The target was a bacterial PilZ domain-containing protein, and the starting design was an 80-residue minibinder.

Target sequence: MTREIVEKRRFPRHKVYTSGQLEMFDGSFPVSVEELSIEGLKIRSSGSVAPETHVAIRISVGRDIVFHGQVVWVMNMLTGEEHMYQMGLQIDAILDRGKEIIDIAEREILIQDLVVIIKRV

Starting design: MKLLKFQKKALEAYSEEERKEYDKSPEWAVLQYNEKKKELEYTKTSKKEAKKRKKENPEAVVAPEGIMEDIPDLVLDALQ

Co-folded model of the target and the binder:
Amino acid sequence: MTREIVEKRRFPRHKVYTSGQLEMFDGSFPVSVEELSIEGLKIRSSGSVAPETHVAIRISVGRDIVFHGQVVWVMNMLTGEEHMYQMGLQIDAILDRGKEIIDIAEREILIQDLVVIIKRV
Amino acid sequence: MKLLKFQKKALEAYSEEERKEYDKSPEWAVLQYNEKKKELEYTKTSKKEAKKRKKENPEAVVAPEGIMEDIPDLVLDALQ
């Protein structure tokens, strides 16, 4: 059995660059969404959230899409004067206009639709 | 966090020819895990400086920037 195949990406990741909002029980702050898939997000912000924290990422590009997930890693980008963080999230729920999308095929269609909308801008 | 296994896996995705081409890159990166802060630390630097930092911290991952970009993704993939 080849372990490399298991650790390669199970689902396509789409490179995007769109604004979003990281939401927690007690606050929110803006983020840049840099990659998305049905299993994960990669975001960038001047703020960070500790690993293992559960958050929501809201993207509003013509319709309201919310990703519920957990921060898996935080990376401090030590490349400039301003503190910038990149964060990887594991996604456990996707809501399209408030409705949870459970089916894997429907999630992938939703993700591809979202990517098309984002890239038109 | 043990980063060196992810470096090995990232390199395995590239042919020897591709790795030789990346090795010529003027832009390299150092990736370290800060145990106290529980954060990855990414520094973009020259090849020479990256190799110096590797000697100072053998647990650090040092790679051309193009290859380095895959390593945080591999960490995420392994945790899913």

The binder's second strand lay along a target strand, with binder L40 and Y42 making backbone hydrogen bonds to target V74, N76 and L78. Its fourth helix covered target V72, W73 and M75 and presented acidic side chains to target R9, R13 and K42. All structures and binding effects here were computed, not measured, and may be mistaken.

## Trial 1: K44->M and D77->E

Binder K44 grazed target T79, while binder D77 formed a salt bridge with target R13. The double variant was predicted to bind worse than the starting design, which remained the incumbent, the best design so far. M44 found no lasting contact, and the longer E77 paired with target R9 and R10 instead. Losing the R13 pairing may have mattered, but neither mutation was tested alone.

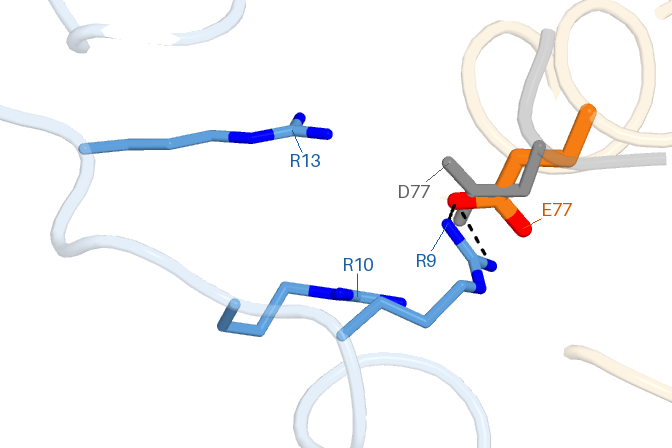
D77->E near target R9, R10 and R13, with the old binder overlaid on the new pose; the old side chain is gray, the new orange and target residues blue. Dashes in these pictures mark polar contacts in a single prediction; the text counts only contacts that most of the models share.

## Trial 2: L40->I

Binder L40 rested against target W73 and M75. The variant's predicted binding was on par with the incumbent's, so the incumbent stayed. I40 kept M75 and the backbone bonds to target V74 and N76, but left W73. Nearby contacts were both gained and lost, perhaps evening out.

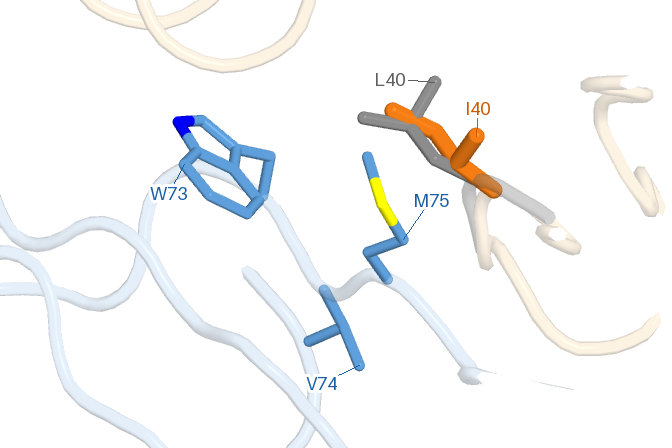
L40->I with target W73, V74 and M75.

## Trial 3: E39->R

Binder E39 lay against target V74. Built from the incumbent, the arginine variant was predicted to be much the weaker binder and was dropped. It could not be placed reliably, so no contacts explained the loss. Arginine's reversed charge and greater length were both possible causes.

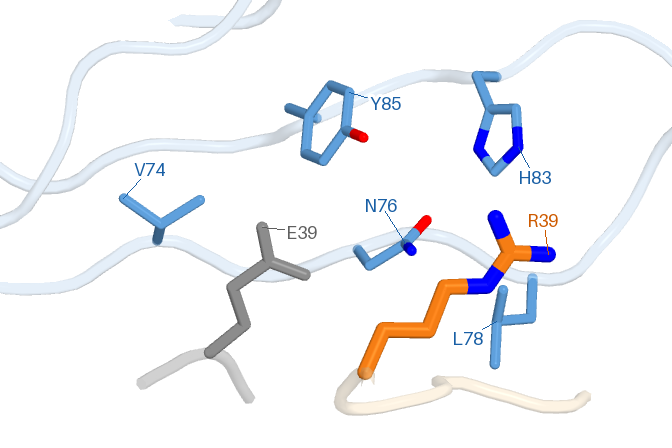
E39->R overlaid on the earlier design's pose, with target V74, N76, L78, H83 and Y85.

## Trial 4: E12->Q

Binder E12, in the first helix, had no persistent target contact. The variant was no different from the incumbent in computed binding and was not kept. Q12 only brushed target E4, suggesting that charge at this peripheral position mattered little.

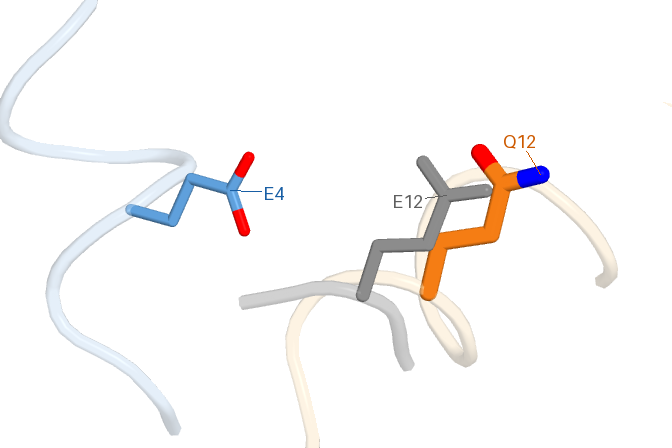
E12->Q with target E4.

## Trial 5: E39->A

Binder E39, the neighbor of target V74, was shortened to alanine. This variant was expected to bind worse than the incumbent and was discarded. Again the pose was uncertain. Since a small neutral residue also lost ground, arginine's bulk and positive charge were unlikely to be the whole story: glutamate itself seemed to contribute.

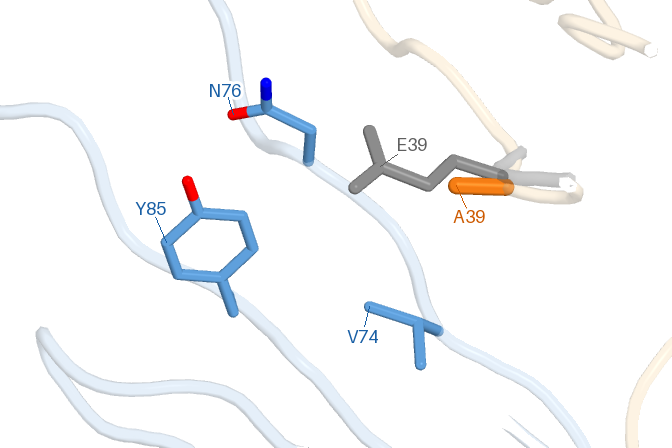
E39->A with target V74, N76 and Y85.

## Trial 6: E12->G

Binder E12, which held nothing on the target, lost its side chain altogether. Modelled binding matched that of the incumbent, which stayed. G12 made no contact either, again suggesting that the interface did not depend on this position.

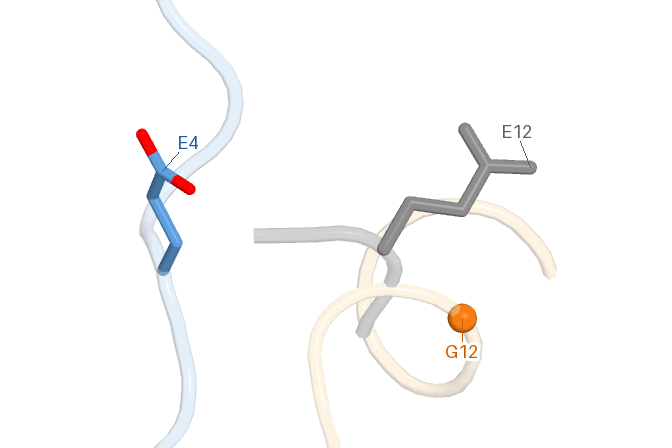
E12->G with target E4.

## Trial 7: D73->W

Binder D73 formed salt bridges with target R9, R13 and K42, though it also sat near the like-charged target E35. The tryptophan variant came out as the weaker predicted binder and was set aside. The new ring touched target R13, G40, L41 and K42 and hydrogen-bonded to E35, but the pose shifted and binder L76 left target W73. The added surface apparently did not repay the lost charge pairs and disturbed packing.

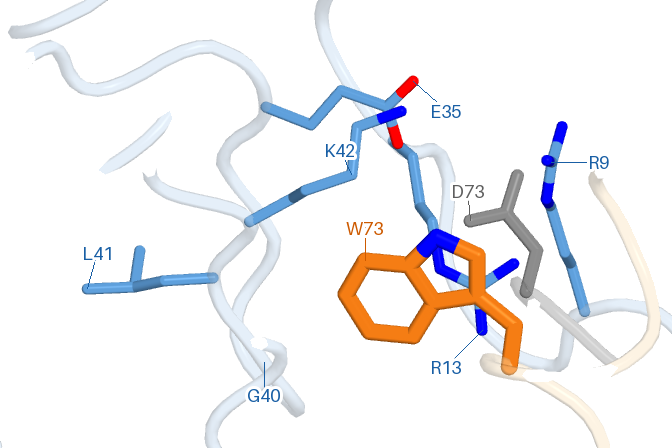
D73->W with target R9, R13, E35, G40, L41 and K42.

## Trial 8: D77->I

Binder D77, paired with target R13, became isoleucine. The variant was a weaker binder than the incumbent by prediction and was not adopted. I77 merely skimmed target K8. Both replacements of D77 had given up the R13 salt bridge, a plausible shared cost.

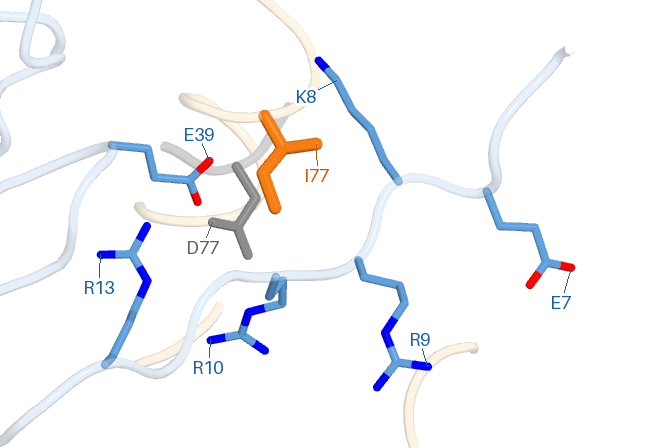
D77->I with target E7, K8, R9, R10, R13 and E39.

## Trial 9: E41->Q

Binder E41 leaned on target L78. The glutamine variant was predicted to bind better, and it became the incumbent. Q41 kept that contact, while binder E39 gained a hydrogen bond to target N76 and binder L76 reached target G88. A neutral amide may have sat more easily beside leucine, or let the nearby E39 settle.

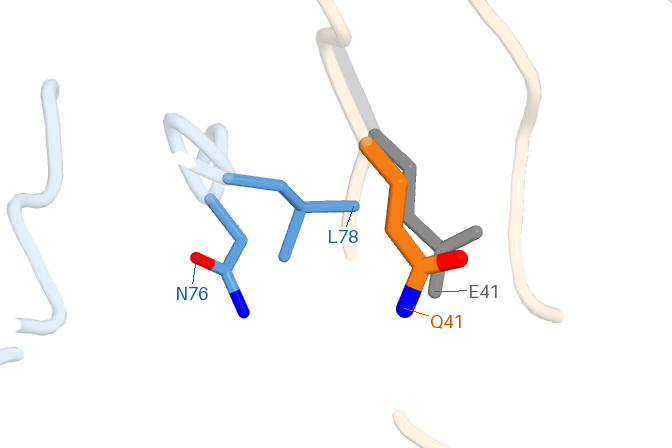
E41->Q with target N76 and L78.

## Trial 10: P72->I

Binder P72, in the fourth helix, touched target W73 and M75. The variant's predicted binding was far stronger than the incumbent's, and the mutation was carried forward. I72 contacted only M75, while binder L79 gained target W73 and binder D73 no longer crowded target E35. Binder L31 and L40 lost some packing. Proline lacks the backbone NH that helices use for hydrogen bonding, so isoleucine may have seated the helix better; contacts alone did not explain so large a gain.

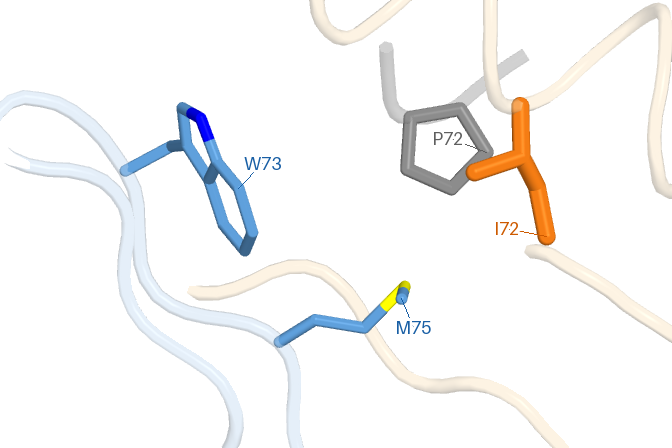
P72->I with target W73 and M75.

## Trial 11: K44->R

In the incumbent, binder K44 lay against target T79. The arginine variant was computed to be neither stronger nor weaker and was left behind. R44 held no contact, and binder Q41 slipped off target L78, so these strand-end contacts seemed dispensable.

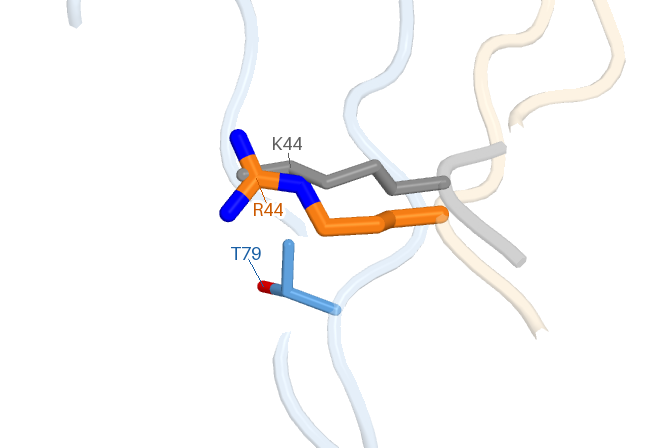
K44->R with target T79.

## Trial 12: L79->M and Q80->E

Binder L79 touched target W73, and the terminal Q80 touched target V72. The double variant was predicted to be a stronger binder and took over as incumbent. M79 stayed on W73. E80 packed against W73, hydrogen-bonded to it and formed a salt bridge with target R13, while binder D77 released target R9 and R13. The glutamate plausibly tied the basic patch to the tryptophan, although the gain belonged to the pair of mutations.

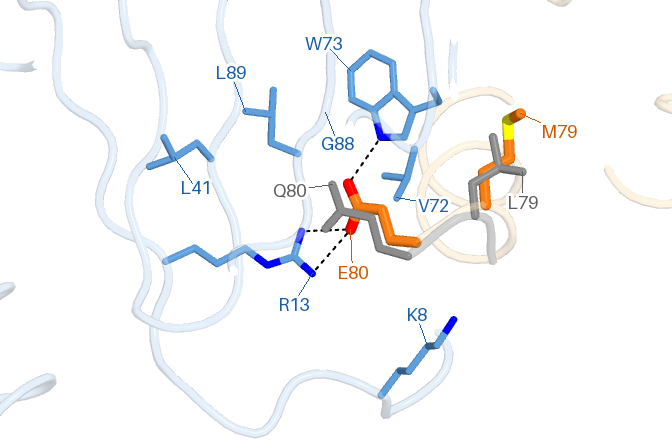
Q80->E and L79->M with target K8, R13, L41, V72, W73, G88 and L89.

## Trial 13: E39->S and A78->D

Binder E39 now touched target V74 and hydrogen-bonded to target N76; binder A78 had no regular partner. The variant was computed to bind worse, and the incumbent stood. S39 kept V74 but lost the hydrogen bond, binder K38 left target P51, and D78 contacted nothing. The result fitted the earlier losses at position 39, though D78 could have contributed.

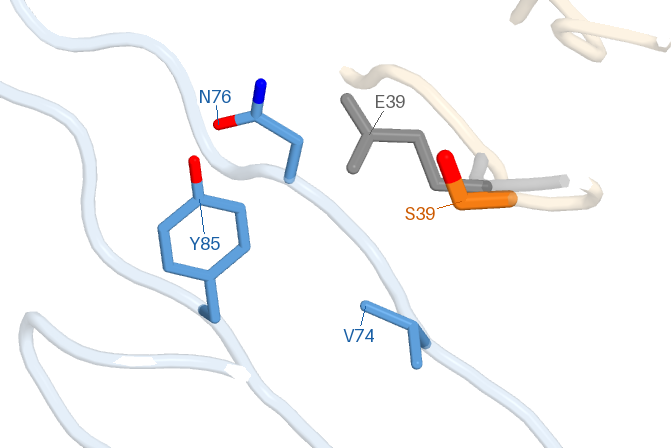
E39->S with target V74, N76 and Y85.

## Trial 14: T43->A

Binder T43 had only a glancing contact with target L78. The variant's expected binding was level with that of the incumbent, which was retained. A43 touched L78 just as lightly, so the hydroxyl seemed unnecessary.

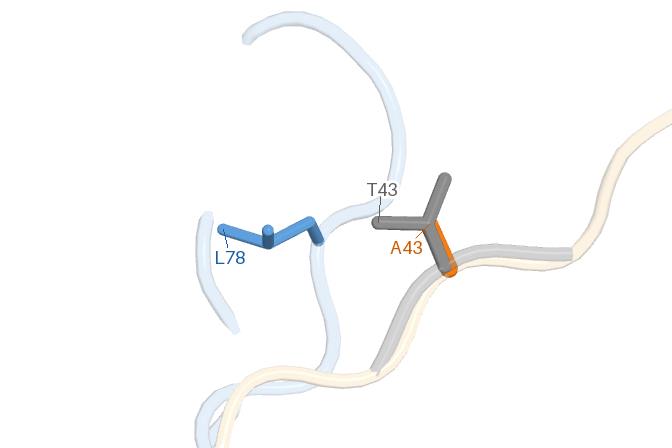
T43->A with target L78.

## Trial 15: A78->L and M79->L

Binder A78 lacked a target contact, while binder M79 lay on target W73. Together the leucines gave the weaker predicted binder and were not kept. L78 of the binder touched nothing on the target and L79 still met W73, but the pose shifted. Flexible methionine may have fitted the ring better, or bulk at 78 may have moved the helix; the trial could not separate these.

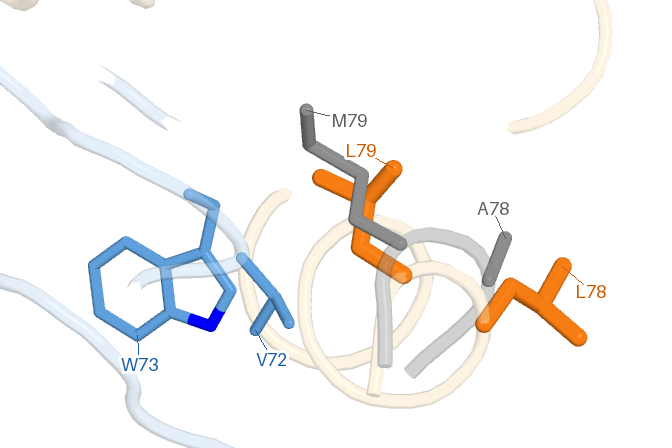
M79->L and A78->L with target V72 and W73.

## Trial 16: Q41->N

Binder Q41, resting on target L78, was shortened by a methylene. The variant was indistinguishable from the incumbent in modelled binding and did not replace it. N41 lost L78 and only grazed target N76. Neutrality, rather than reach, may therefore have been glutamine's advantage over glutamate.

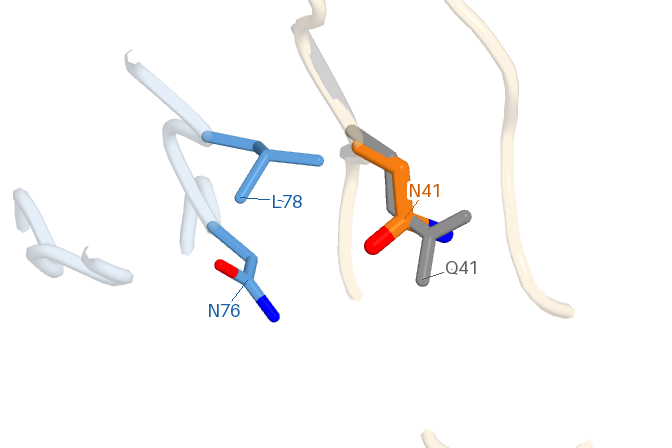
Q41->N with target N76 and L78.

## Trial 17: K38->S and E80->L

Binder K38 touched target P51, and binder E80 engaged target R13 and W73. The variant was predicted to bind far worse than the incumbent and was rejected. S38 still reached P51, but L80 touched only target V72. Leucine can supply neither a salt bridge nor a side-chain hydrogen bond, making it the likelier cause, though it was not isolated.

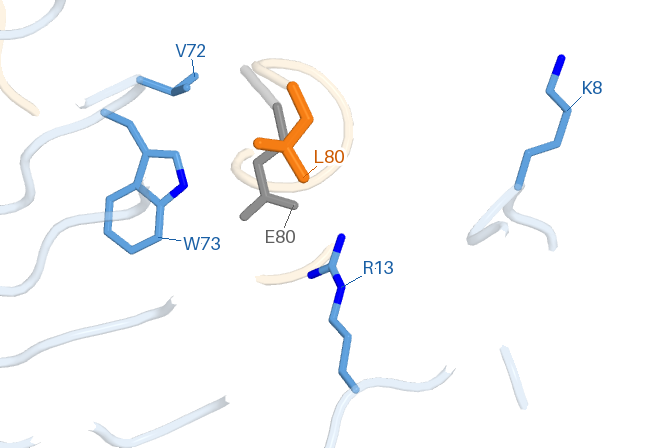
E80->L with target K8, R13, V72 and W73.

## Trial 18: Y42->V

Binder Y42 covered target M75 and M77, with backbone bonds to target N76 and L78. Predicted binding of the valine variant was on par with the incumbent's, so tyrosine stayed. V42 preserved all these contacts, suggesting that a small, strand-favoring hydrophobic residue sufficed.

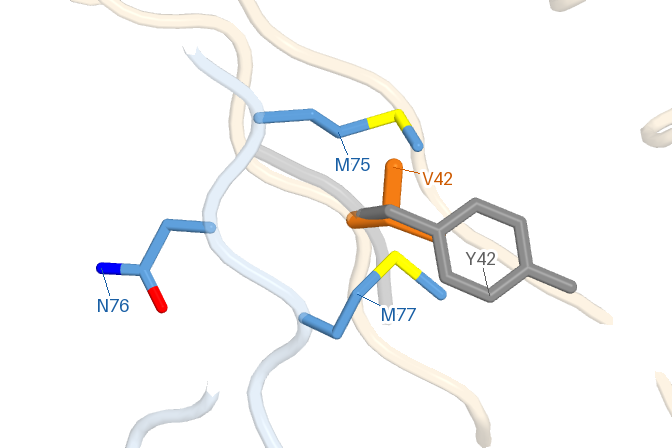
Y42->V with target M75, N76 and M77.

## Trial 19: E39->F and L40->K

Binder E39 contacted target V74 and N76; binder L40 paired with their backbone and lay against target M75. The variant was by far the weaker binder in prediction and was dropped. No dependable pose emerged. Removing glutamate's hydrogen bond and putting a charge against methionine could each have hurt.

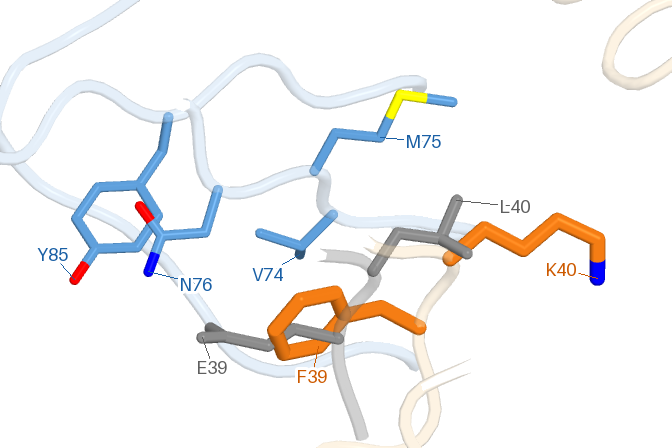
L40->K and E39->F with target V74, M75, N76 and Y85.

## What the target wants

The best design came from trial 12 and carried E41->Q, P72->I, L79->M and Q80->E. It was predicted to bind far better than the start, with a confidently modelled interface.

Final design: MKLLKFQKKALEAYSEEERKEYDKSPEWAVLQYNEKKKELQYTKTSKKEAKKRKKENPEAVVAPEGIMEDIIDLVLDAME

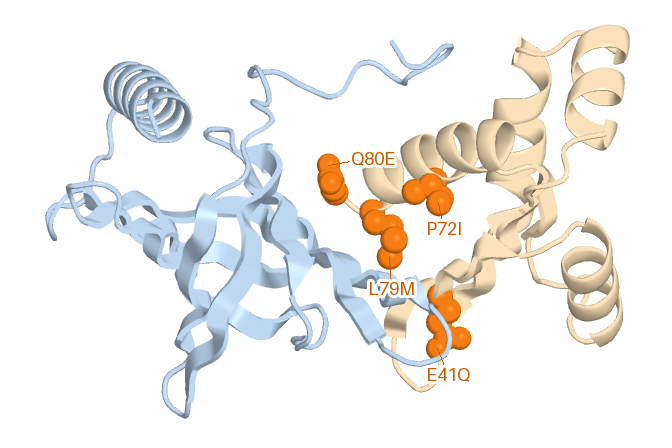
The final complex, with the target pale blue, the binder pale orange and side chains that differ from the start as orange spheres.

The predictions favored a binder strand paired through positions 40 and 42 with target V74, N76 and L78, presenting hydrophobic side chains to target M75 and M77. Leucine or isoleucine served at binder 40, tyrosine or valine at 42, and a neutral amide at 41. Glutamate was preferred at binder 39, beside target V74 and N76; every variant replacing it was predicted to fare worse.

On the binder's helix, the predictions favored isoleucine over proline at 72, against target M75, and hydrophobic L76 and M79 against target W73. Methionine at 79 was favored together with glutamate at 80, which bridged target W73 and R13. Binder positions 12, 43 and 44 tolerated the single mutations tried. The changes to avoid, as modelled, were trading the acidic binder residues at 73, 77 or 80 for hydrophobic ones and, less certainly, putting lysine at 40 or larger residues at 78.